A binder for this site has to satisfy exposed backbone, cover nonpolar side chains and accommodate the acidic and basic residues around them, all on a surface that combines strands, a helix and loops. The target is a MIP18 family-like domain-containing protein from Verrucomicrobiota.

Target sequence: MAQNSSASSKRDINAVLAAHDKELLAIPDVVGVSVGVLEDGRTACLKVMLARKNPETERKIPNLLEGYPVVVELTGEIRPMSP

Starting minibinder, 65 residues: SLKRVNVNLEIPLKALTGPTVTVEIPVTVDGRTYSLPVTLPRRDLDIDEKKKIARADFWLTINVD

Modelled complex:
């Protein structure tokens, strides 16, 4: 199956997430990434979850990856639990 | 290291007091247990009016040291 470089075709959002998860998670304060939908309930998006509000980090997160919107959610830190 | 975890939660509908909800979920990764804070907007929850619960079930990729 040849690629379609003359028309904008988006690859599967799960493949896009897998291709970019490592780079997104390398950004400071990013604790998780997942697939979601926008407020319209039908537009697929990538979700980036942050430990804390950090304007410098938020500027490093792209608004779009391979045609999919990227939204940021503030979640909090993942904490180890003592045994 | 990067790990995929399945987040599966059920909460009482009464716990939805605002536009988002935050719950702490224990997850075990490589024999260690972590407290994972999950914040979800109401639109990400499946509301079961009969049982008075809200559900979510999704996969999350996280970085744990």
């Amino acid at each position: 199956m040849a690629q379609n470089s003359s028309a904008s075709s988006k690859r599967d959002i799960n493949a896009v997430l897998a291709a970019h998860d490592k780079e997104l998670l390398a950004i400071p304060d990013v604790v998780g990434v997942s697939v979601g939908v926008l407020e319209d309930g039908r537009t697929a998006c990538l979700k980036v979850m942050l430990a804390r509000k950090n304007p410098e980090t938020e500027r490093k997160i792209p608004n779009l990856l391979e045609g999919y919107p990227v939204v940021v959610e503030l979640t909090g830190e993942i904490r180890p639990m003592s045994p | 290291s990067l790990k995929r975890v399945n987040v599966n939660l059920e909460i009482p509908l009464k716990a939805l007091t605002g536009p988002t909800v935050t719950v702490e979920i224990p997850v075990t990764v490589d024999g260690r247990t972590y407290s994972l804070p999950v914040t979800l907007p109401r639109r990400d929850l499946d509301i079961d009016e009969k049982k008075k619960i809200a559900r979510a079930d999704f996969w999350l990729t996280i970085n744990v040291d």

All structures and binding effects described here come from computation, not measurement.

At the start, the binder's third strand pairs with a target loop, binder Thr33 and Ser35 making backbone hydrogen bonds to target Met81 and Arg79. On the fifth strand, binder Thr61 pairs with target Val33. Each round mutates the current lead, the best binder so far.

## Round 1

Glu24→Asp, Pro26→Leu, Arg43→Glu and Phe58→Leu come together. Binder Glu24 forms a salt bridge with target Arg79, Pro26 grazes target Met81, Arg43 lies against target Glu39, and Phe58 has no stable partner. If you make these mutations, predicted binding goes down. The variant cannot be placed reliably, and no single mutation can yet be blamed.

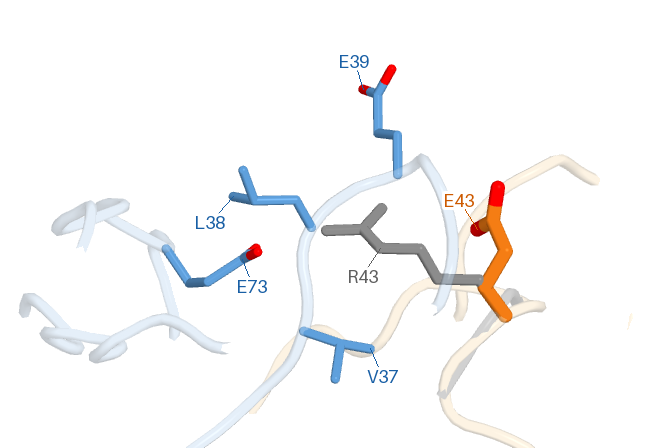
Arg43→Glu overlaid on the lead's pose, with the old side chain gray, the new one orange, and target Val37, Leu38, Glu39 and Glu73 blue. Only one of the repeated predictions is pictured each time, with dashes for its possible hydrogen bonds; the text follows the consensus of the predictions, so the two can differ.

## Round 2

Arg43→Ile changes the loop residue beside target Glu39, and Thr61→Glu changes a strand residue touching target Leu25 and Val33. The pair yields a looser predicted binder, with no dependable pose. Losing a positive charge near target Glu39 or adding a negative one near target Asp21 could each be responsible.

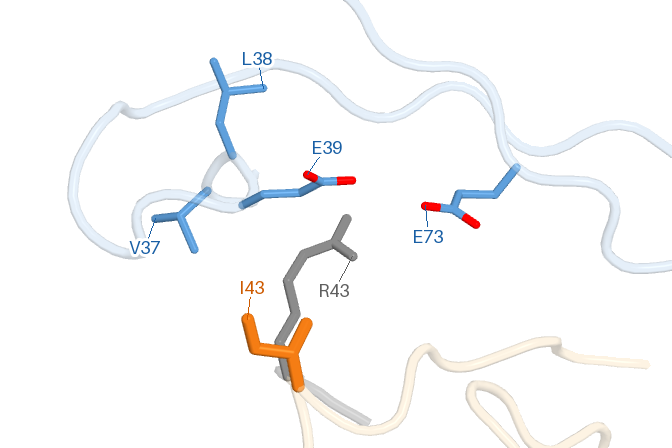
Arg43→Ile overlaid near target Val37, Leu38 and Glu39.

## Round 3

Arg43→Glu alone reverses the charge next to target Glu39. Compared with the current lead, this variant is predicted to bind worse. It finds no convincing pose, plausibly because an attraction between opposite charges has become a repulsion.

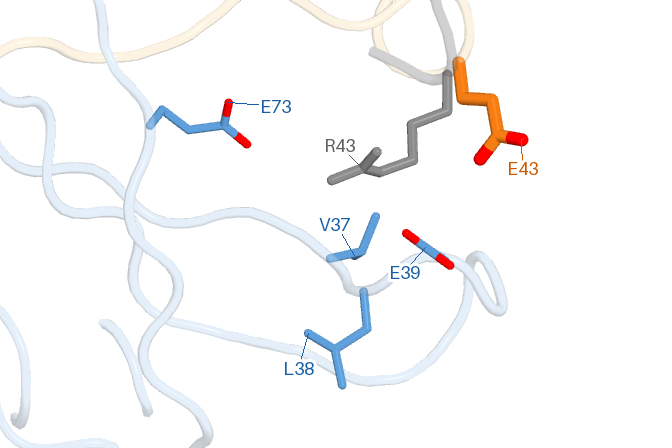
Arg43→Glu overlaid near target Glu39 and Glu73.

## Round 4

Lys52→Gly and Thr61→Asn both fall on the fifth strand. Binder Lys52 makes no lasting contact, while Thr61 rests on target Leu25 and pairs with target Val33. With these mutations, predicted binding goes up, and both are carried forward. Asn61 keeps the backbone pairing and adds a hydrogen bond to target Asp21. That bond is a plausible source of the gain, though the glycine's share is unknown.

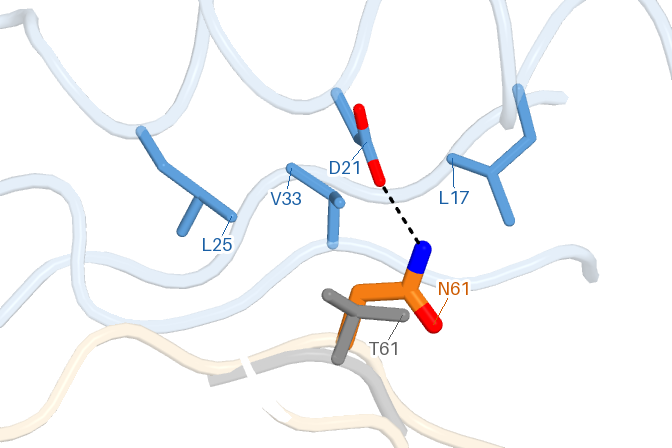
Thr61→Asn among target Leu17, Asp21, Leu25 and Val33.

## Round 5

Trp59→Ile replaces a large fifth-strand aromatic that only brushes target Ser34. Applied to the current lead, it yields a looser binder in the prediction. Ile59 skims target Val33, Ser34 and Val35, and binder Arg43 gains contacts with target Val37 and Leu38. These contacts do not explain the loss.

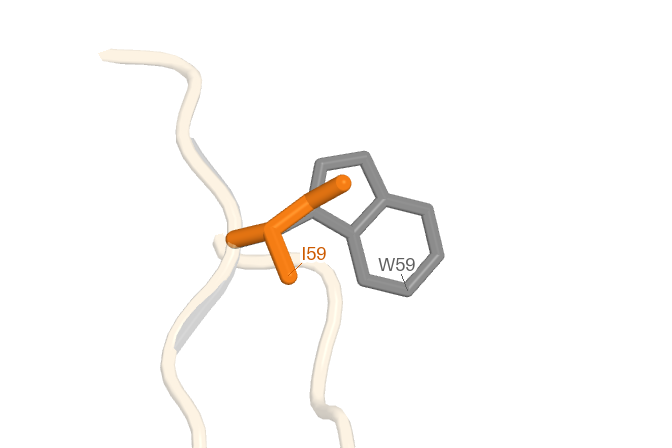
Trp59→Ile, with no target residue near enough to draw.

## Round 6

This round combines Tyr34→Phe, Thr39→Asn, Arg43→His and Ile62→Gln. Binder Tyr34 covers target Ile78, Arg79 and Pro80, and Thr39 grazes target Glu73 through Thr75. Binder Arg43 meets target Glu39, and Ile62 leans on target Ile78. Next to the current lead, the variant is predicted to bind far worse. No reliable complex emerges. Putting a polar glutamine against target Ile78 and losing the arginine are both suspects.

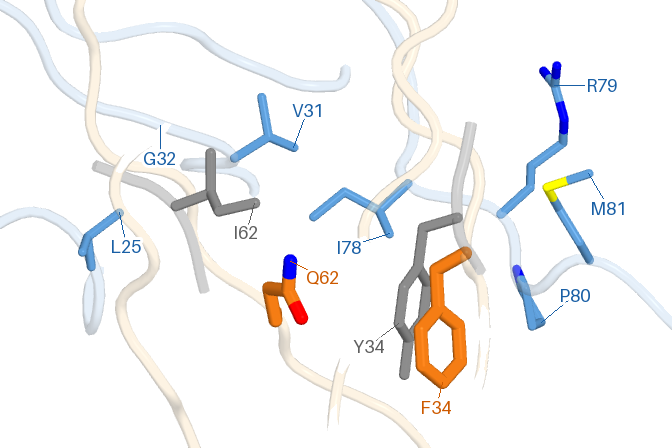
Tyr34→Phe and Ile62→Gln with target Leu25, Val31, Gly32 and Ile78 through Met81.

## Round 7

Asn63→Pro alters a fifth-strand residue lying against target Leu25. If you make this mutation, predicted binding rises sharply, and the variant becomes the current lead.

Pro63 now sits on target Ile78, and the binder shifts. Binder Arg4 takes over from Leu2 against target Lys22 and Leu25 and forms a salt bridge with target Asp21, while binder Tyr34 leaves target Ile78. The strand register, meaning which residues pair across the interface, moves by two: binder Trp59 now pairs with target Val33, and binder Asn61 with target Val31. Proline has no backbone NH to donate, so it may disfavor the old arrangement while its ring suits the new nonpolar neighbor.

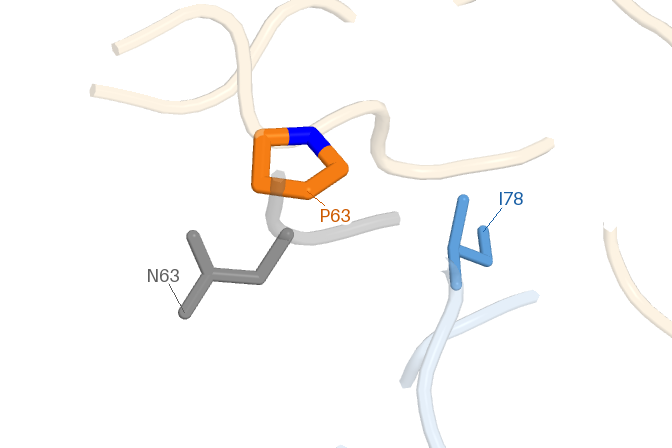
Asn63→Pro beside target Ile78, with the two binders superimposed.

## Round 8

Tyr34→Leu removes a ring from target Arg79 and Pro80, and Leu60→Arg replaces a nonpolar contact with target Ile78. Together they yield a much looser predicted binder that cannot be docked with confidence. A charge beside the isoleucine is probably costly, though the lost ring may matter too.

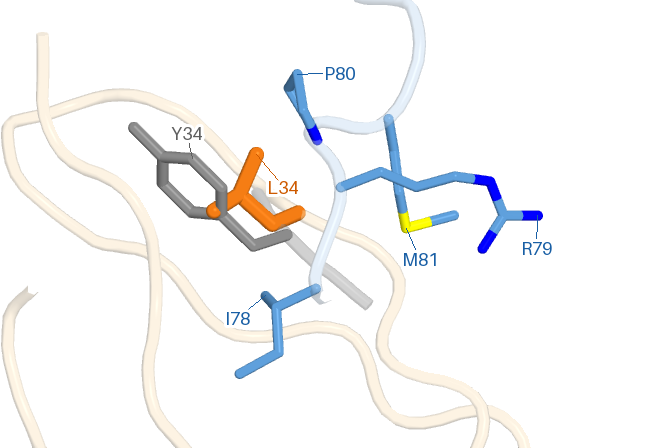
Tyr34→Leu overlaid near target Ile78 through Met81.

## Round 9

The mutations are Tyr34→Phe, Ser35→Glu, Leu40→Glu and Pro63→Trp. Binder Tyr34 and Ser35 line target Arg79 through Met81, Leu40 brushes target Lys47, and Pro63 rests on target Ile78. Against the current lead, this variant is expected to bind far worse. Its placement is uncertain. Losing the proline is a likely contributor, given round 7, but two new acids on the third strand could also hurt.

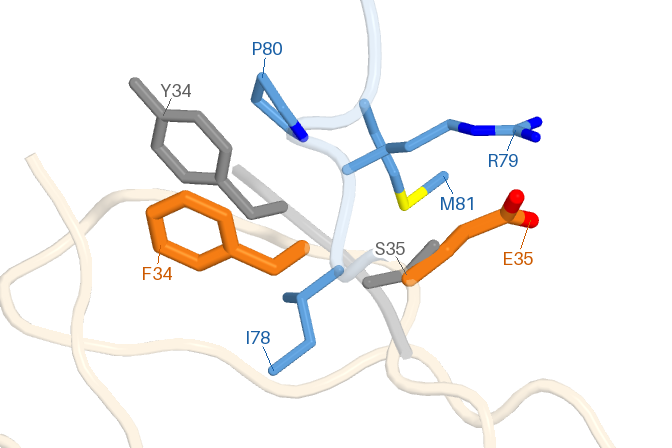
Tyr34→Phe and Ser35→Glu beside target Ile78 through Met81.

## Round 10

Leu60→Arg now comes alone, at the fifth-strand contact with target Ile78. With this mutation, computed binding drops steeply. Arg60 finds no stable partner, the pose moves, and binder Arg4, Tyr34 and Arg43 lose contacts with target Lys22, Arg79 and Leu38, respectively. The leucine seems to be a nonpolar anchor that helps hold distant parts of the interface in place.

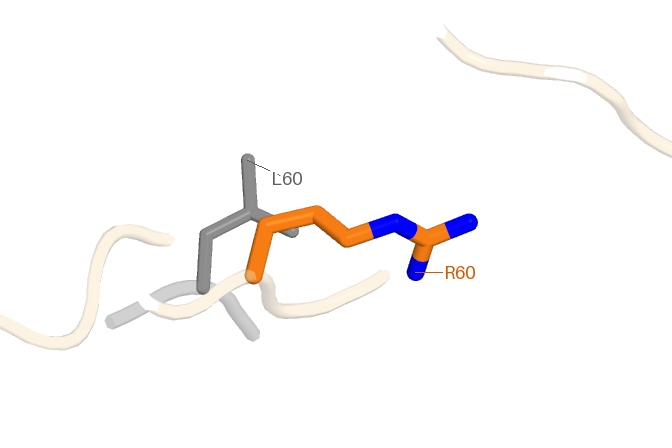
Leu60→Arg in superimposed binders, with no target residue in drawing range.

## Round 11

Leu36→Arg changes a third-strand residue that also touches target Ile78. It yields a far looser binder in the model. Arg36 hydrogen-bonds to the backbone of target Thr75 and Glu77 and lies against target Gly76 and Ile78, while binder Tyr34 loses target Arg79. The new bonds probably fail to repay the cost of stripping water from a charged group.

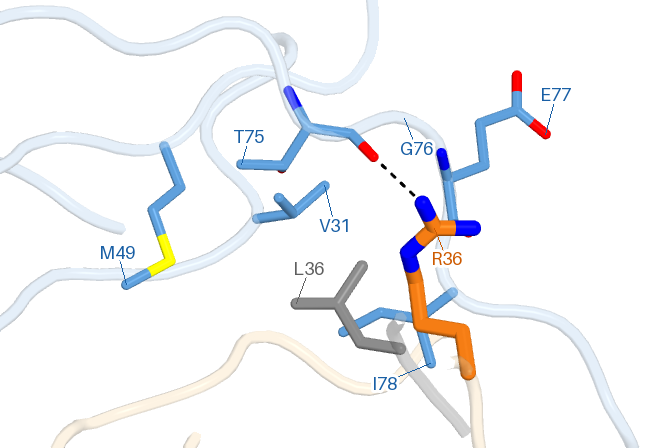
Leu36→Arg with target Val31, Met49 and Thr75 through Ile78.

## Round 12

Pro37→Thr, Trp59→Pro, Asn61→Thr and Pro63→Lys arrive together. Binder Pro37 grazes target Thr75 and Arg79, and Trp59 contacts target Leu17, Asp21 and Val33. Binder Asn61 hydrogen-bonds to the backbone of target Leu25, Val30 and Val31, and Pro63 meets target Ile78. Next to the current lead, the variant is predicted to bind worse.

The register slides back, pairing binder Thr61 with target Val33 and binder Lys63 with target Val31. Pro59 contacts target Leu17, Ser34 and Val35, while Thr37 only skims target Thr75. This fits the idea that Pro63 sets the register, without isolating its effect.

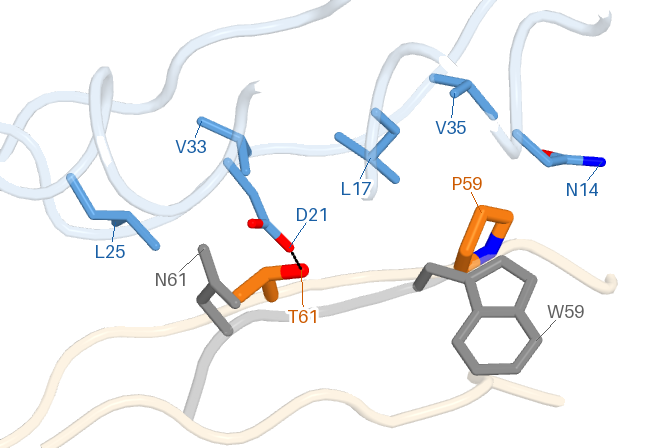
Trp59→Pro and Asn61→Thr in superimposed binders, near target Leu17, Asp21, Leu25, Val33 and Val35.

## Round 13

Trp59→Asn puts a small amide in place of a residue that covers target Leu17 and Val33 and hydrogen-bonds to target Asp21. If you make this mutation, predicted binding falls a long way. The binder adopts a different pose in which Asn59 has no lasting contact. This patch between the target's helix and strand appears to need nonpolar cover.

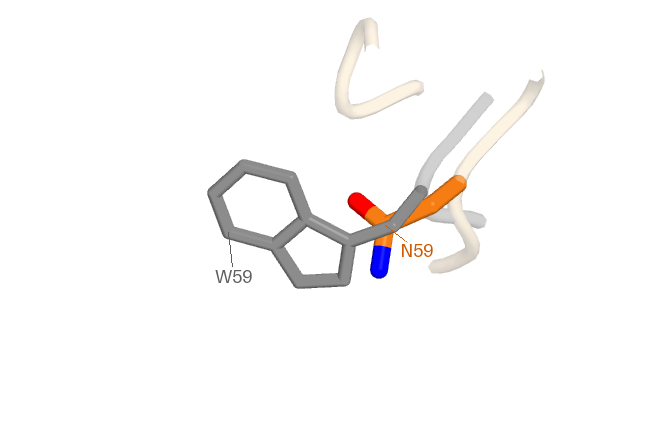
Trp59→Asn in superimposed binders, with no target residue close enough to show.

## Round 14

Ser35→Leu enlarges a third-strand residue that pairs with target Arg79 and touches target Met81. It yields a binder predicted to be about equivalent to the current lead, so serine stays. Leu35 keeps both contacts. Elsewhere, binder Arg32 and Leu36 reach target Pro80 and Met49, and binder Trp59 loses its hydrogen bond to target Asp21. Position 35 probably works mainly through its backbone.

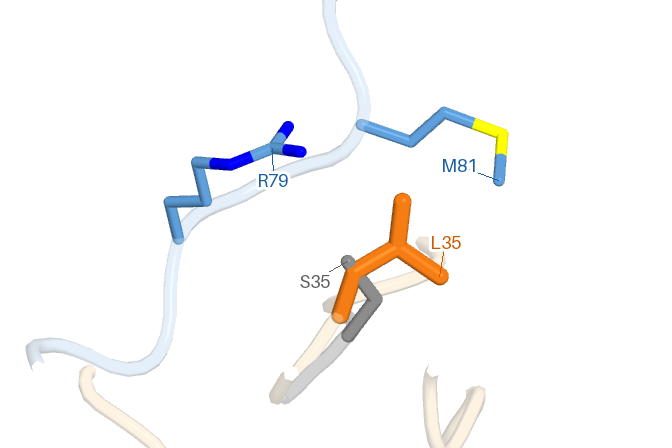
Ser35→Leu beside target Arg79 and Met81.

## Round 15

This round makes Glu24→Asp, Tyr34→Arg, Asp44→Asn and Asn61→His. Binder Glu24 brushes target Arg79, and Tyr34 rests on target Arg79 and Pro80. Binder Asp44 contacts target Gly36 and Val37 and forms a salt bridge with target Lys47, while Asn61 bonds to target Leu25, Val30 and Val31. Compared with the current lead, the variant binds far worse in the prediction. No trustworthy pose remains. A lost salt bridge, disrupted amide hydrogen bonds and repulsion from target Arg79 are all possible causes.

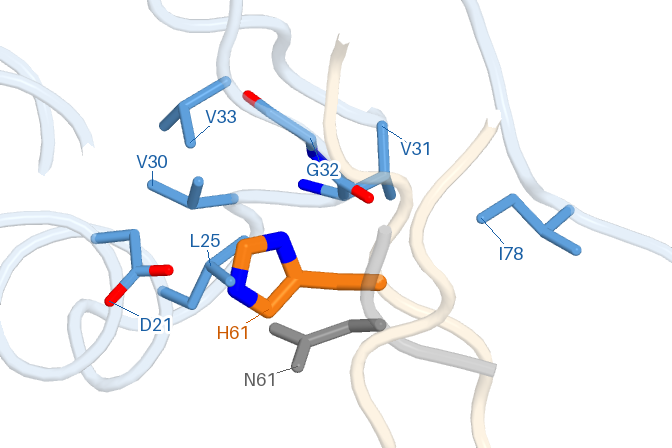
Asn61→His overlaid near target Asp21, Leu25 and Val30 through Val33.

## Round 16

Arg4→Pro accompanies Tyr34→Phe, Leu36→Ile and Leu60→Glu. Binder Arg4, on the first strand, meets target Asp21, Lys22 and Leu25. Binder Tyr34 lies on target Arg79 and Pro80, and both leucines touch target Ile78. With these mutations, modelled binding goes down sharply, leaving no well-defined complex. A charge at position 60 echoes round 10, and proline could disturb the first strand.

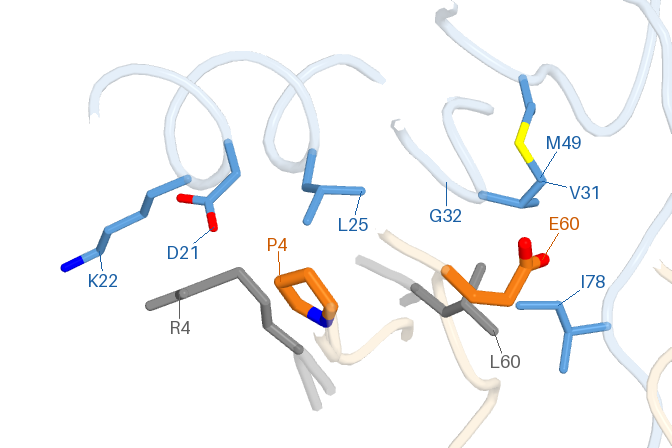
Arg4→Pro and Leu60→Glu overlaid near target Asp21, Lys22, Leu25, Met49 and Ile78.

## Round 17

Ser35→Ala trims the residue beside target Arg79 and Met81. Asp44→Ala removes the loop carboxylate at target Lys47 and Val37. The pair yields a much looser predicted binder with no settled pose. Because position 35 tolerates leucine, losing the aspartate is the likelier cause, although neither alanine is tested alone.

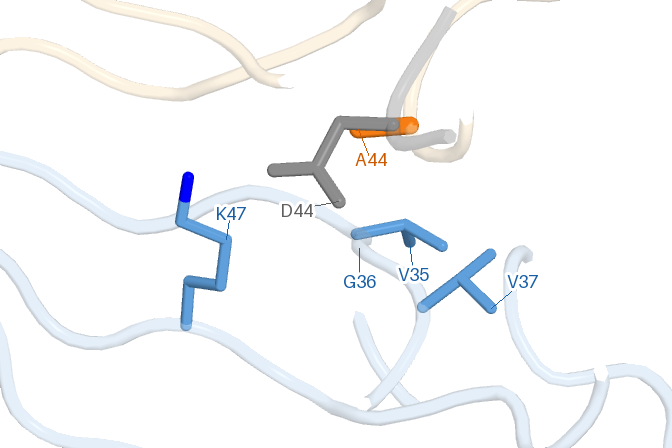
Asp44→Ala overlaid near target Val35, Gly36, Val37 and Lys47.

## Round 18

The mutations are Val21→Met, Pro26→Ser, Trp59→Ile and Ile62→Val. Binder Val21 and Pro26, on the second strand, have no stable target partners. Binder Trp59 contacts target Leu17, Asp21 and Val33, and Ile62 touches target Ile78. Next to the current lead, this variant is predicted to bind better, and all four mutations are kept.

Ile59 retains the pairing with target Val33 and nestles against target Leu17, Asp21 and Leu25. Met21 makes no lasting contact, Ser26 grazes target Met81, and Val62 only brushes target Ile78. Binder Tyr34 regains target Ile78, while binder Arg4 loses its salt bridge. Trp59→Ile is unfavorable in round 5, but the register has since moved this position onto a nonpolar patch that may suit isoleucine. The credit still belongs to the four mutations as a group.

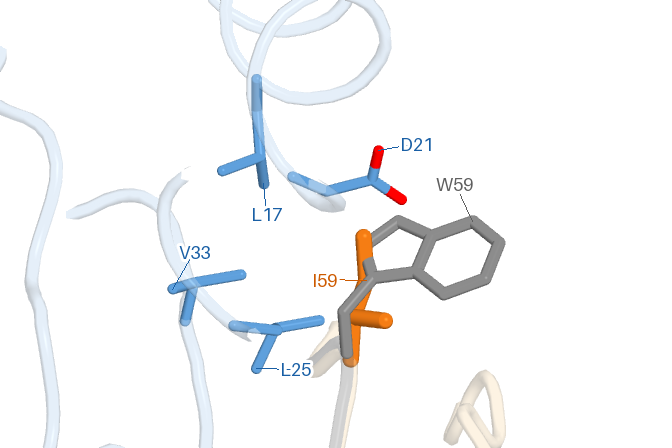
Trp59→Ile among target Leu17, Asp21, Leu25 and Val33.

## The resulting design

The round 18 variant is the best overall and is predicted to bind far better than the start. It carries Val21→Met, Pro26→Ser, Lys52→Gly, Trp59→Ile, Thr61→Asn, Ile62→Val and Asn63→Pro.

Final sequence: SLKRVNVNLEIPLKALTGPTMTVEISVTVDGRTYSLPVTLPRRDLDIDEKKGIARADFILNVPVD

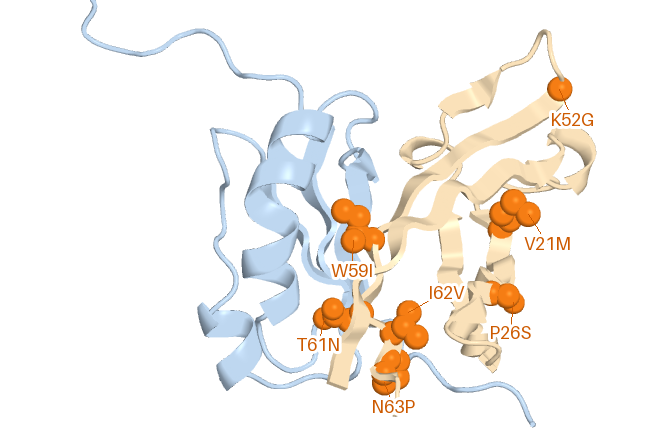
The final complex, with the target pale blue, the binder pale orange and side chains that differ from the start as orange spheres.

## What this target wants

The predictions favor backbone pairing along two edges: binder residues 33 and 35 with target Met81 and Arg79, and binder residues 59 and 61 with target Val33 and Val31. Proline at binder position 63 gives the clearest single gain, apparently by setting that register. In this arrangement, position 59 suits a sizeable nonpolar side chain such as isoleucine or tryptophan, and Asn61 offers an amide to the backbone of target Leu25 and Val30.

Around target Ile78, the favored binder residues are largely nonpolar: Tyr34, Leu36, Leu60 and Pro63. Charge is favored in the binder's loop, with Arg43 near target Glu39 and Asp44 against target Lys47. Binder position 35 accepts serine or leucine. The evidence for binder Tyr34, Asp44 and Asn61 is less direct, because they change only alongside other residues.

The predictions argue against arginine at binder position 36 or 60, an acid at 43, and a small polar side chain at 59, and they suggest caution in replacing Pro63 or Asp44.